Biochemist: We have an 84-residue minibinder against bacterial hydroxymethylbilane synthase.

The target sequence is: MAKVYKVGTRSSPLALKQVEEVLNALRQFYPAIRVQVVCLDTYGDRDKRIPISDIEGSDFFTREIDEALLRGEIDFGVHSAKDLPDSLRKGLIMAAITKGLEPHDVLISKRGLRLNELPRGAKIGTSSRRRKEGLKGFRPDLNVVDIRGNIGERLTKLDSSDMDGIVTAGCALFRLGLESRITQIILFEIIEPHPLQGALAIVARKEDTNLIKVLSILDSRGKVSI

The starting binder is: PPPPALTFLGVTLPLNRPFTREDARAIRRVIARLGLTEEEAFRRHDELEADAKRNYPDNSRAMFLVRVVGDVILSYFAKKRRAQ

Predicted complex (target, then binder):
Amino acid sequence: MAKVYKVGTRSSPLALKQVEEVLNALRQFYPAIRVQVVCLDTYGDRDKRIPISDIEGSDFFTREIDEALLRGEIDFGVHSAKDLPDSLRKGLIMAAITKGLEPHDVLISKRGLRLNELPRGAKIGTSSRRRKEGLKGFRPDLNVVDIRGNIGERLTKLDSSDMDGIVTAGCALFRLGLESRITQIILFEIIEPHPLQGALAIVARKEDTNLIKVLSILDSRGKVSI
Amino acid sequence: PPPPALTFLGVTLPLNRPFTREDARAIRRVIARLGLTEEEAFRRHDELEADAKRNYPDNSRAMFLVRVVGDVILSYFAKKRRAQ
Repeated sequence: MAKVYKVGTRSSPLALKQVEEVLNALRQFYPAIRVQVVCLDTYGDRDKRIPISDIEGSDFFTREIDEALLRGEIDFGVHSAKDLPDSLRKGLIMAAITKGLEPHDVLISKRGLRLNELPRGAKIGTSSRRRKEGLKGFRPDLNVVDIRGNIGERLTKLDSSDMDGIVTAGCALFRLGLESRITQIILFEIIEPHPLQGALAIVARKEDTNLIKVLSILDSRGKVSI
Repeated sequence: PPPPALTFLGVTLPLNRPFTREDARAIRRVIARLGLTEEEAFRRHDELEADAKRNYPDNSRAMFLVRVVGDVILSYFAKKRRAQ
């Protein structure tokens, strides 16, 4: 009798935590809502020939969610808002963008050193041009290098190499329960965050007007400076 | 009812919106206006952390706010030491 909605996601730990965050927030307003998580994993797991993209904001999985939405296999998808393209595929709508309550970038330092305490020429890994530019604007002597992989893989690379630290989104560490690894929350005057960092985007079929109304309770647009 | 928030030195830090540049500036201005030492600022930060744990137990957003305020305090006094 009760409708069960299906949310599509990757099976990665971060993606599952992002879905959990959305569901917890929905249940505050709709305690009786029933949602089944559908893992749409992953051409990478089934087809090992496909190179794994390490691009932050990769849309590889966005296609999988969009197709599942349009086929009716799921009812909504959850994304990191900064990863979505400017326009959605025909037939889909952005039902909500949540508040990015933890928009800061963070330093994870192997020796517990803060940015101003790092040795001259310290090696810092990051995955984005925005972060590289901010770090070099603060300490031009830093050796800022590219680092790839999910957050867990990046932490492993930090721990097993001569790298002095990594810089990444704080919201990812908090969602994964890894906040103890954070050495420093980097203030905005050092690294300007992406406007949507920490925000989650909820995508649904345009014709699902009742579901869109339900999901829109989480929408922060017009209430949060982006 | 008013939205959930933490208060540090009279600066209100709502849990339902991001920590902003204006929040950081307000904290720095109050520290400067009160003439707090680093030890005094961190004593007040300990009170903030206790308040967050008491009023918002197991709340990651509250703990994030506690952490970012700590980083503002550290940044303020590091700059002050360099200026001396």

How does it sit on the target?

Structural biologist: All structures and binding outcomes here are computed predictions, with nothing measured. The binder's third helix supplies most of the interface. Its F64 rests against target E102, H104, F174 and I185, its R67 hydrogen-bonds to the target backbone, and its D71 pairs with target R114. The binder loop from N16 to F19 runs along target K99 to H104, while R21 and R28 in the first helix form salt bridges with target E192 and E189. This design is the current lead until a variant beats it.

Biochemist: After the F64→I mutation, does binding go down?

Structural biologist: Yes, predicted binding goes down. Isoleucine keeps the hydrophobic contacts with target F174 and I185 but gives up E102 and H104. Binder R61 also leaves target L101, and binder R67 and D71 lose their hydrogen bonds to the backbone of target E179 and I185. The smaller, branched side chain probably seats the whole helix less well.

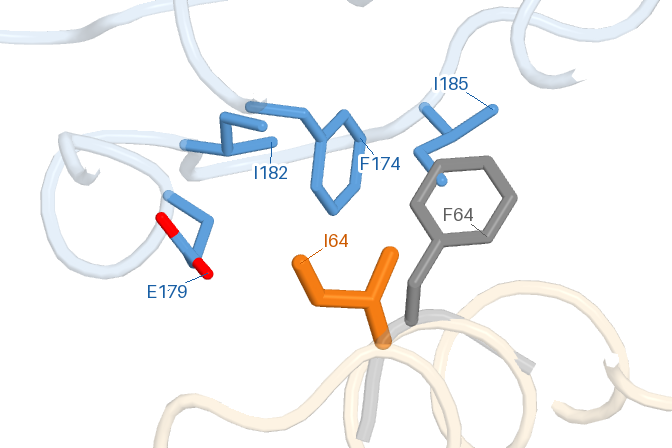
F64→I near target F174, E179, I182 and I185, with the old binder laid onto the new pose, the old side chain gray, the new one orange and target residues blue. These views use one predicted model apiece and draw its polar contacts as dashes; the text counts only contacts that most of the models share.

Biochemist: Is R67→G an improvement or a regression over the current lead?

Structural biologist: A large predicted regression. Arginine hydrogen-bonds to the backbone of target E179 and I182 and lies against I182. With glycine, no reliable bound arrangement emerges. Removing the side chain removes those hydrogen-bond donors, and glycine may also destabilize the helix.

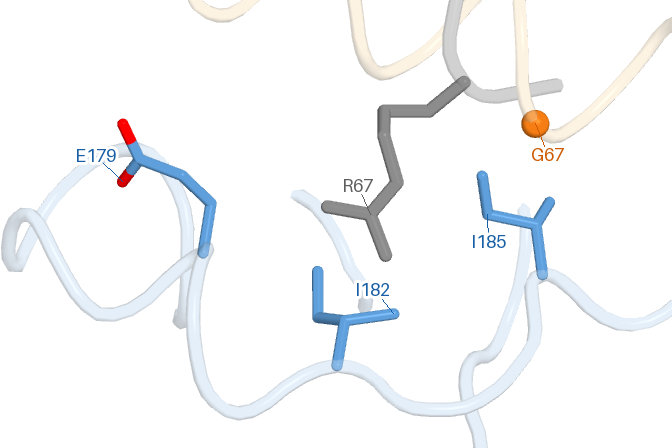
R67→G beside target E179, I182 and I185.

Biochemist: Tell me what F64→D does to the interaction.

Structural biologist: It greatly loosens the modelled interaction. Phenylalanine covers a patch that includes target F174 and I185, whereas the aspartate variant cannot be placed with confidence. A short carboxylate is probably costly to bury there, especially beside the negative charge of target E102.

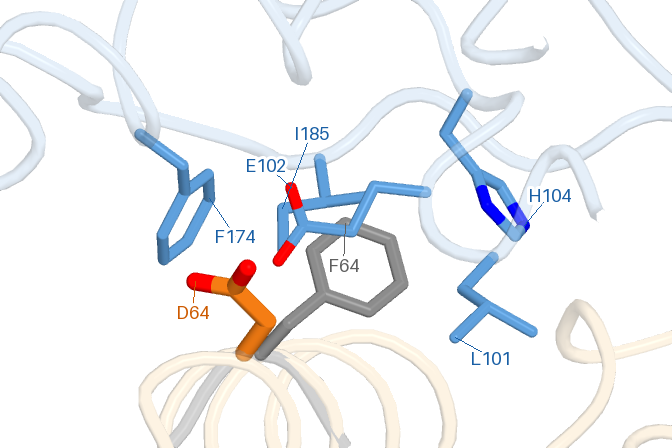
F64→D laid onto the earlier design's pose, with target L101, E102, H104, F174 and I185.

Biochemist: I need a binder at least as good as the current lead. Does F64→R clear that bar?

Structural biologist: No, it is predicted to fall far short. Arginine could in principle pair with target E102, but the ring's packing gives way to an uncertain placement. Since both charges fare badly, I infer that covering the nonpolar surface matters more than complementing that glutamate.

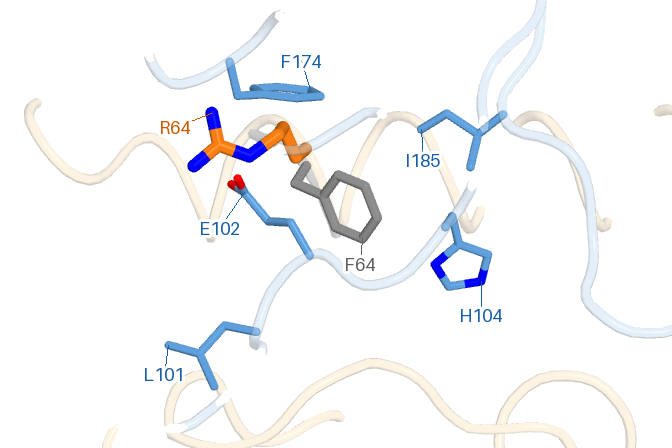
F64→R laid onto the earlier design's pose, with target L101, E102, H104, F174 and I185.

Biochemist: Is binding gained or reduced with R67→F?

Structural biologist: Sharply reduced in the prediction, with no dependable bound structure. Phenylalanine might replace arginine's packing against target I182, but its ring cannot donate hydrogen bonds to the target backbone. Together with the glycine result, this suggests that bulk alone is insufficient here.

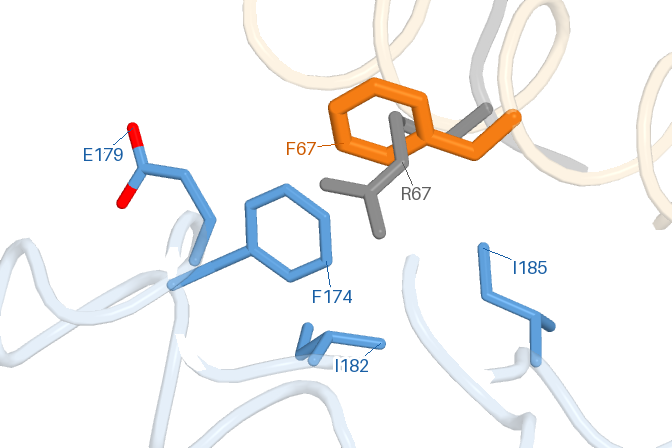
R67→F among target F174, E179, I182 and I185.

Biochemist: Does binding drop after F64→S?

Structural biologist: Yes, computed binding drops steeply, and the binder has no well-defined position. Serine is small and polar, with little surface to offer target F174 and I185. Isoleucine costs less, so the likely problem is lost hydrophobic bulk, even without an added charge.

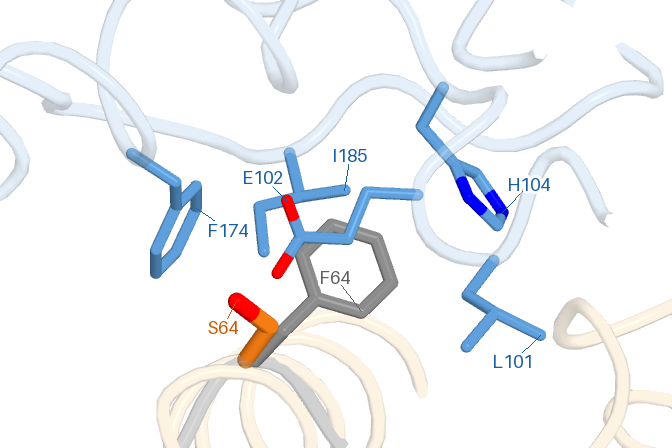
F64→S laid onto the earlier design's pose, with target L101, E102, H104, F174 and I185.

Biochemist: For binding, is S60→E an improvement or a regression?

Structural biologist: A predicted regression. Serine sits against target F174, while glutamate only grazes it. Binder R61 gains a salt bridge with target E102, but that apparently does not compensate. A longer, charged side chain seems a poor neighbour for this aromatic ring.

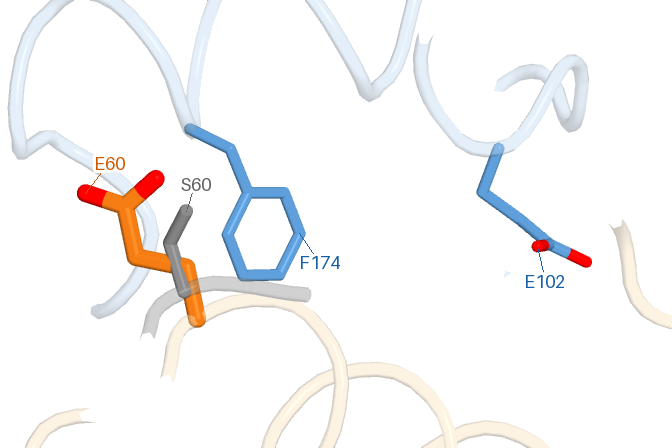
S60→E with target E102 and F174.

Biochemist: What does R17→Y + F19→I + R61→F do to the interaction?

Structural biologist: It is predicted to loosen it greatly. In the current lead, R17 brushes target K99 and L101, F19 lies against target H104, and R61 rests on target L101. The variant has no trustworthy placement. Losing positive charge near target E102 might contribute, but this result cannot separate the three mutations.

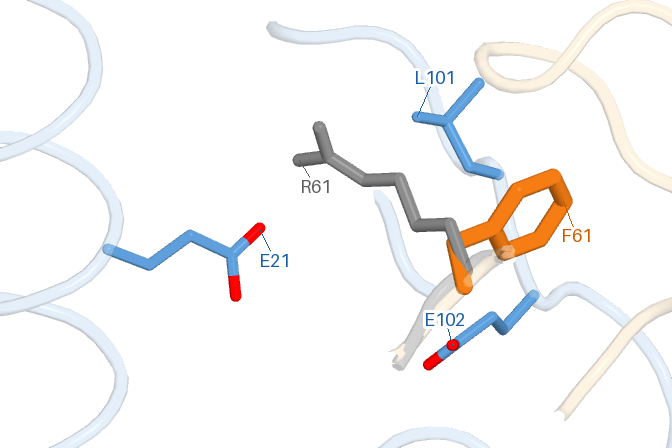
R61→F laid onto the earlier design's pose, with target E21, L101 and E102.

Biochemist: Does N16→Y + T20→M + S75→L at least match the current lead?

Structural biologist: No, its expected binding falls far short. Beforehand, binder N16 makes a backbone hydrogen bond with target K99, binder T20 has no consistent partner, and binder S75 just reaches target L187. All three become larger and more hydrophobic, and no convincing complex results. The contacts do not reveal which mutation is responsible.

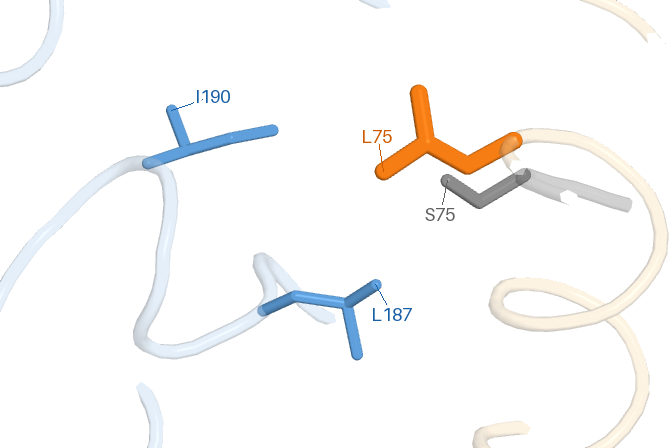
S75→L near target L187 and I190.

Biochemist: Is binding gained or reduced with N16→E + R67→Y + D71→I?

Structural biologist: Heavily reduced, as modelled, and the docking becomes uncertain. The variant alters the residue beside target K99, removes the arginine that grips the target backbone, and removes the carboxylate that engages target R114 and the I185 backbone. Losing both polar anchors is a plausible cause, though I cannot apportion the damage.

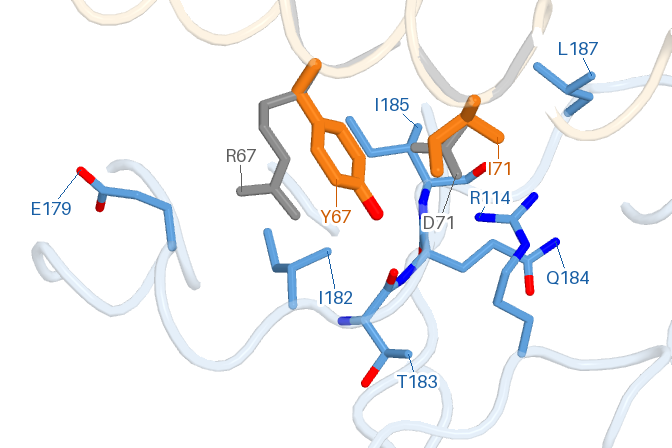
R67→Y + D71→I laid onto the earlier design's pose, with target R114, E179, I182, T183, Q184, I185 and L187.

Biochemist: After F19→I alone, does binding go down?

Structural biologist: No, predicted binding stays about level, so the current lead keeps F19. Phenylalanine leans on target H104, whereas isoleucine only skims H104 and F188. Meanwhile, binder F64 picks up target G170. The ring at 19 appears dispensable, so the earlier loss with R17→Y + F19→I + R61→F probably comes from the other mutations or from the combination.

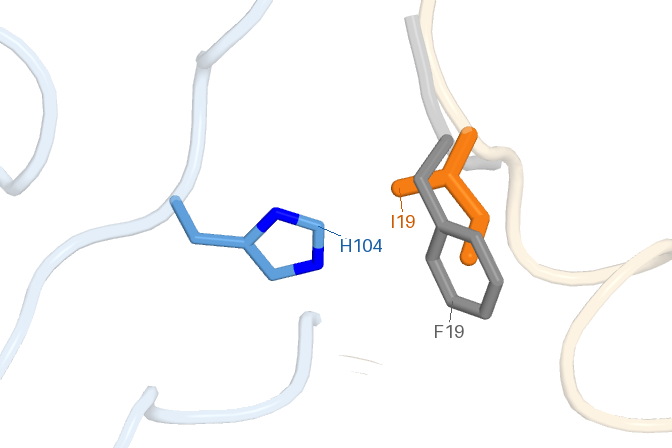
F19→I beside target H104.

Biochemist: Is N16→W an improvement or a regression?

Structural biologist: A predicted improvement, and it becomes the current lead. The backbone hydrogen bond with target K99 gives way to light contacts with target K99, L101, S225 and I226. The broad indole may shelter some nonpolar surface, but such faint contacts do not clearly explain the gain.

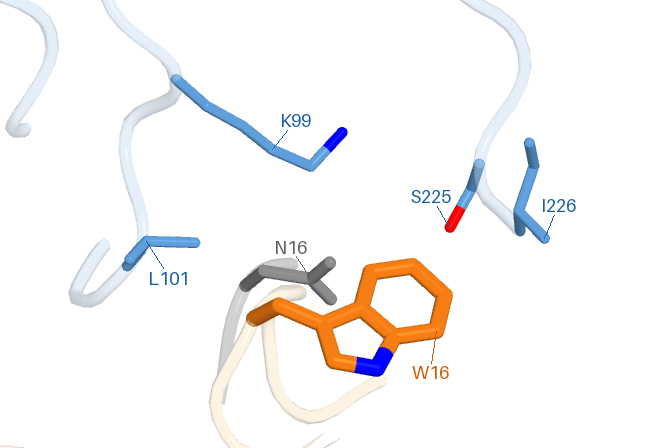
N16→W with target K99, L101, S225 and I226.

Biochemist: Tell me what R17→S does on that background.

Structural biologist: Nothing notable; the modelled interaction holds. Arginine grazes target K99 and L101, and serine grazes only L101. Binder W16 settles against target L101 while binder P18 loses target P103, perhaps an even trade. Position 17 looks peripheral, and the current lead retains arginine.

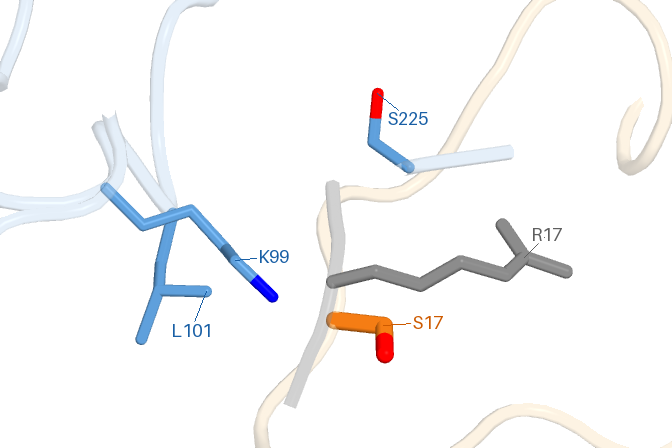
R17→S near target K99, L101 and S225.

Biochemist: Does D71→E clear the bar set by the current lead?

Structural biologist: Yes, and it is predicted to surpass it by a wide margin. Glutamate preserves the salt bridge with target R114, the hydrogen bond to the I185 backbone and the packing on I185. It trades contact with target Q184 for L187, while binder L74 leaves target R114. The extra methylene probably lets the same charge reach its partners with better geometry. The current lead now carries W16 and E71.

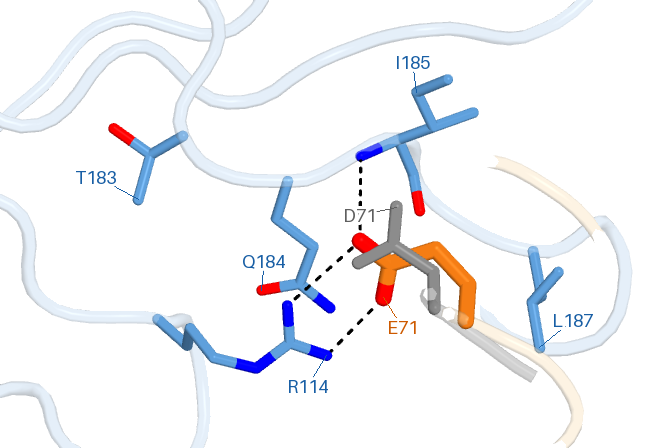
D71→E with target R114, T183, Q184, I185 and L187.

Biochemist: Is binding gained or reduced with W16→G + F64→W + R82→A?

Structural biologist: Gained, according to the prediction, and all three mutations enter the current lead. Binder W16, which by now rests on target S225, gives way to a glycine that restores the backbone hydrogen bond with target K99. Tryptophan at 64 keeps target E102, F174 and I185 and exchanges H104 for G170. Binder position 82 has no persistent contact either way, and binder R67 loses a contact with target I185. The larger ring may fill its patch better, but no mutation can take the credit alone.

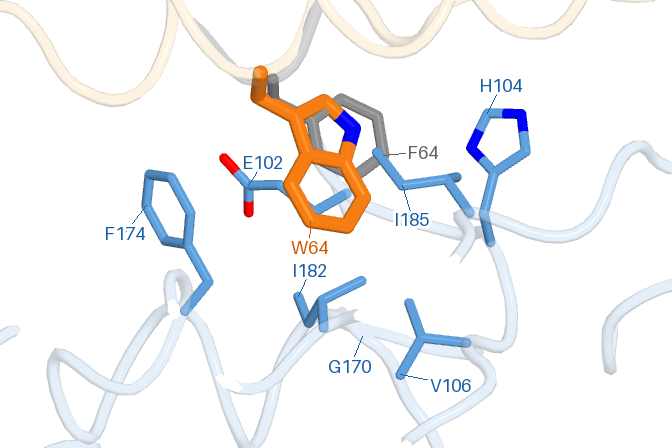
F64→W among target E102, H104, V106, G170, F174, I182 and I185.

Biochemist: Does binding fall after G16→N?

Structural biologist: No, computed binding stays roughly level, and G16 remains. Both residues make the backbone hydrogen bond with target K99, which needs no particular side chain. That suggests the preceding gain does not depend on glycine's special flexibility.

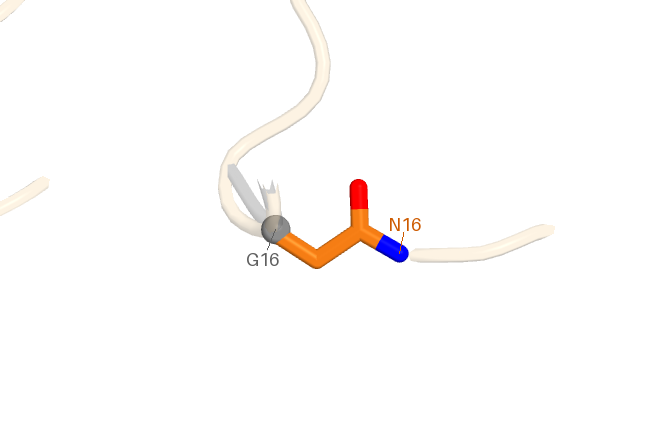
G16→N, with no target residue close enough to be drawn.

Biochemist: Is V68→M an improvement or a regression?

Structural biologist: Neither; it is predicted to perform on par, so V68 stays. Both side chains lie against target H104 and I185. Binder W64 adds a contact with target E179, without evident benefit. Valine seems to cover this surface adequately already.

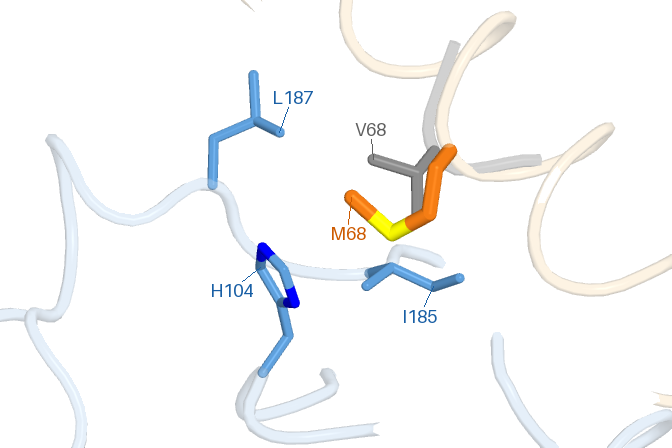
V68→M beside target H104, I185 and L187.

Biochemist: Which design comes out best overall?

Structural biologist: The one carrying N16→G + F64→W + D71→E + R82→A relative to the start. It is predicted to bind far better than the starting design, with a confidently modelled interface.

Its sequence is: PPPPALTFLGVTLPLGRPFTREDARAIRRVIARLGLTEEEAFRRHDELEADAKRNYPDNSRAMWLVRVVGEVILSYFAKKRAAQ

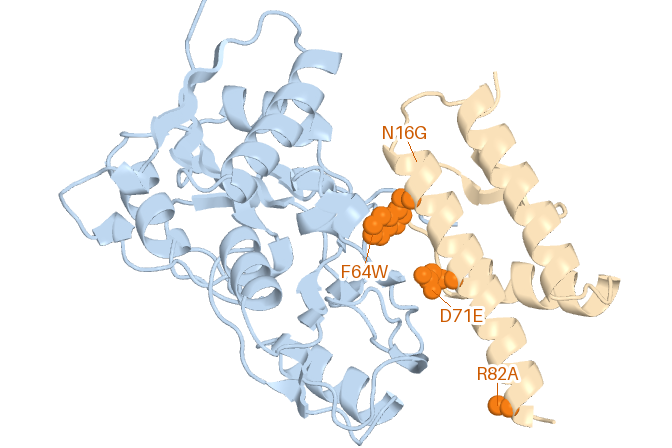
The whole final complex, with the target pale blue, the binder pale orange and the side chains that differ from the start as orange spheres.

Biochemist: What does this target want from a binder?

Structural biologist: The predictions favor three anchors on the binder's third helix. Position 64 suits a large aromatic against target F174 and I185, with phenylalanine and tryptophan both serving. Position 67 suits arginine, donating hydrogen bonds to the backbone of target E179 and I182. Position 71 suits an acid that reaches target R114 and the I185 backbone, with glutamate strongly preferred over aspartate.

Around them, the favored design keeps a small serine at 60 and a hydrophobic residue at 68, where valine and methionine are comparable. Its basic R21, R28, R61 and K79 face target glutamates, although those salt bridges are not tested individually. Binder positions 16, 17 and 19 tolerate some variation.

The predictions argue against smaller or charged residues at 64, glutamate at 60, and glycine or phenylalanine at 67. They also give no support to adding several hydrophobic side chains around the rim at once. They favor aromatic bulk on the nonpolar patch, flanked by polar side chains long enough to reach the target's exposed backbone.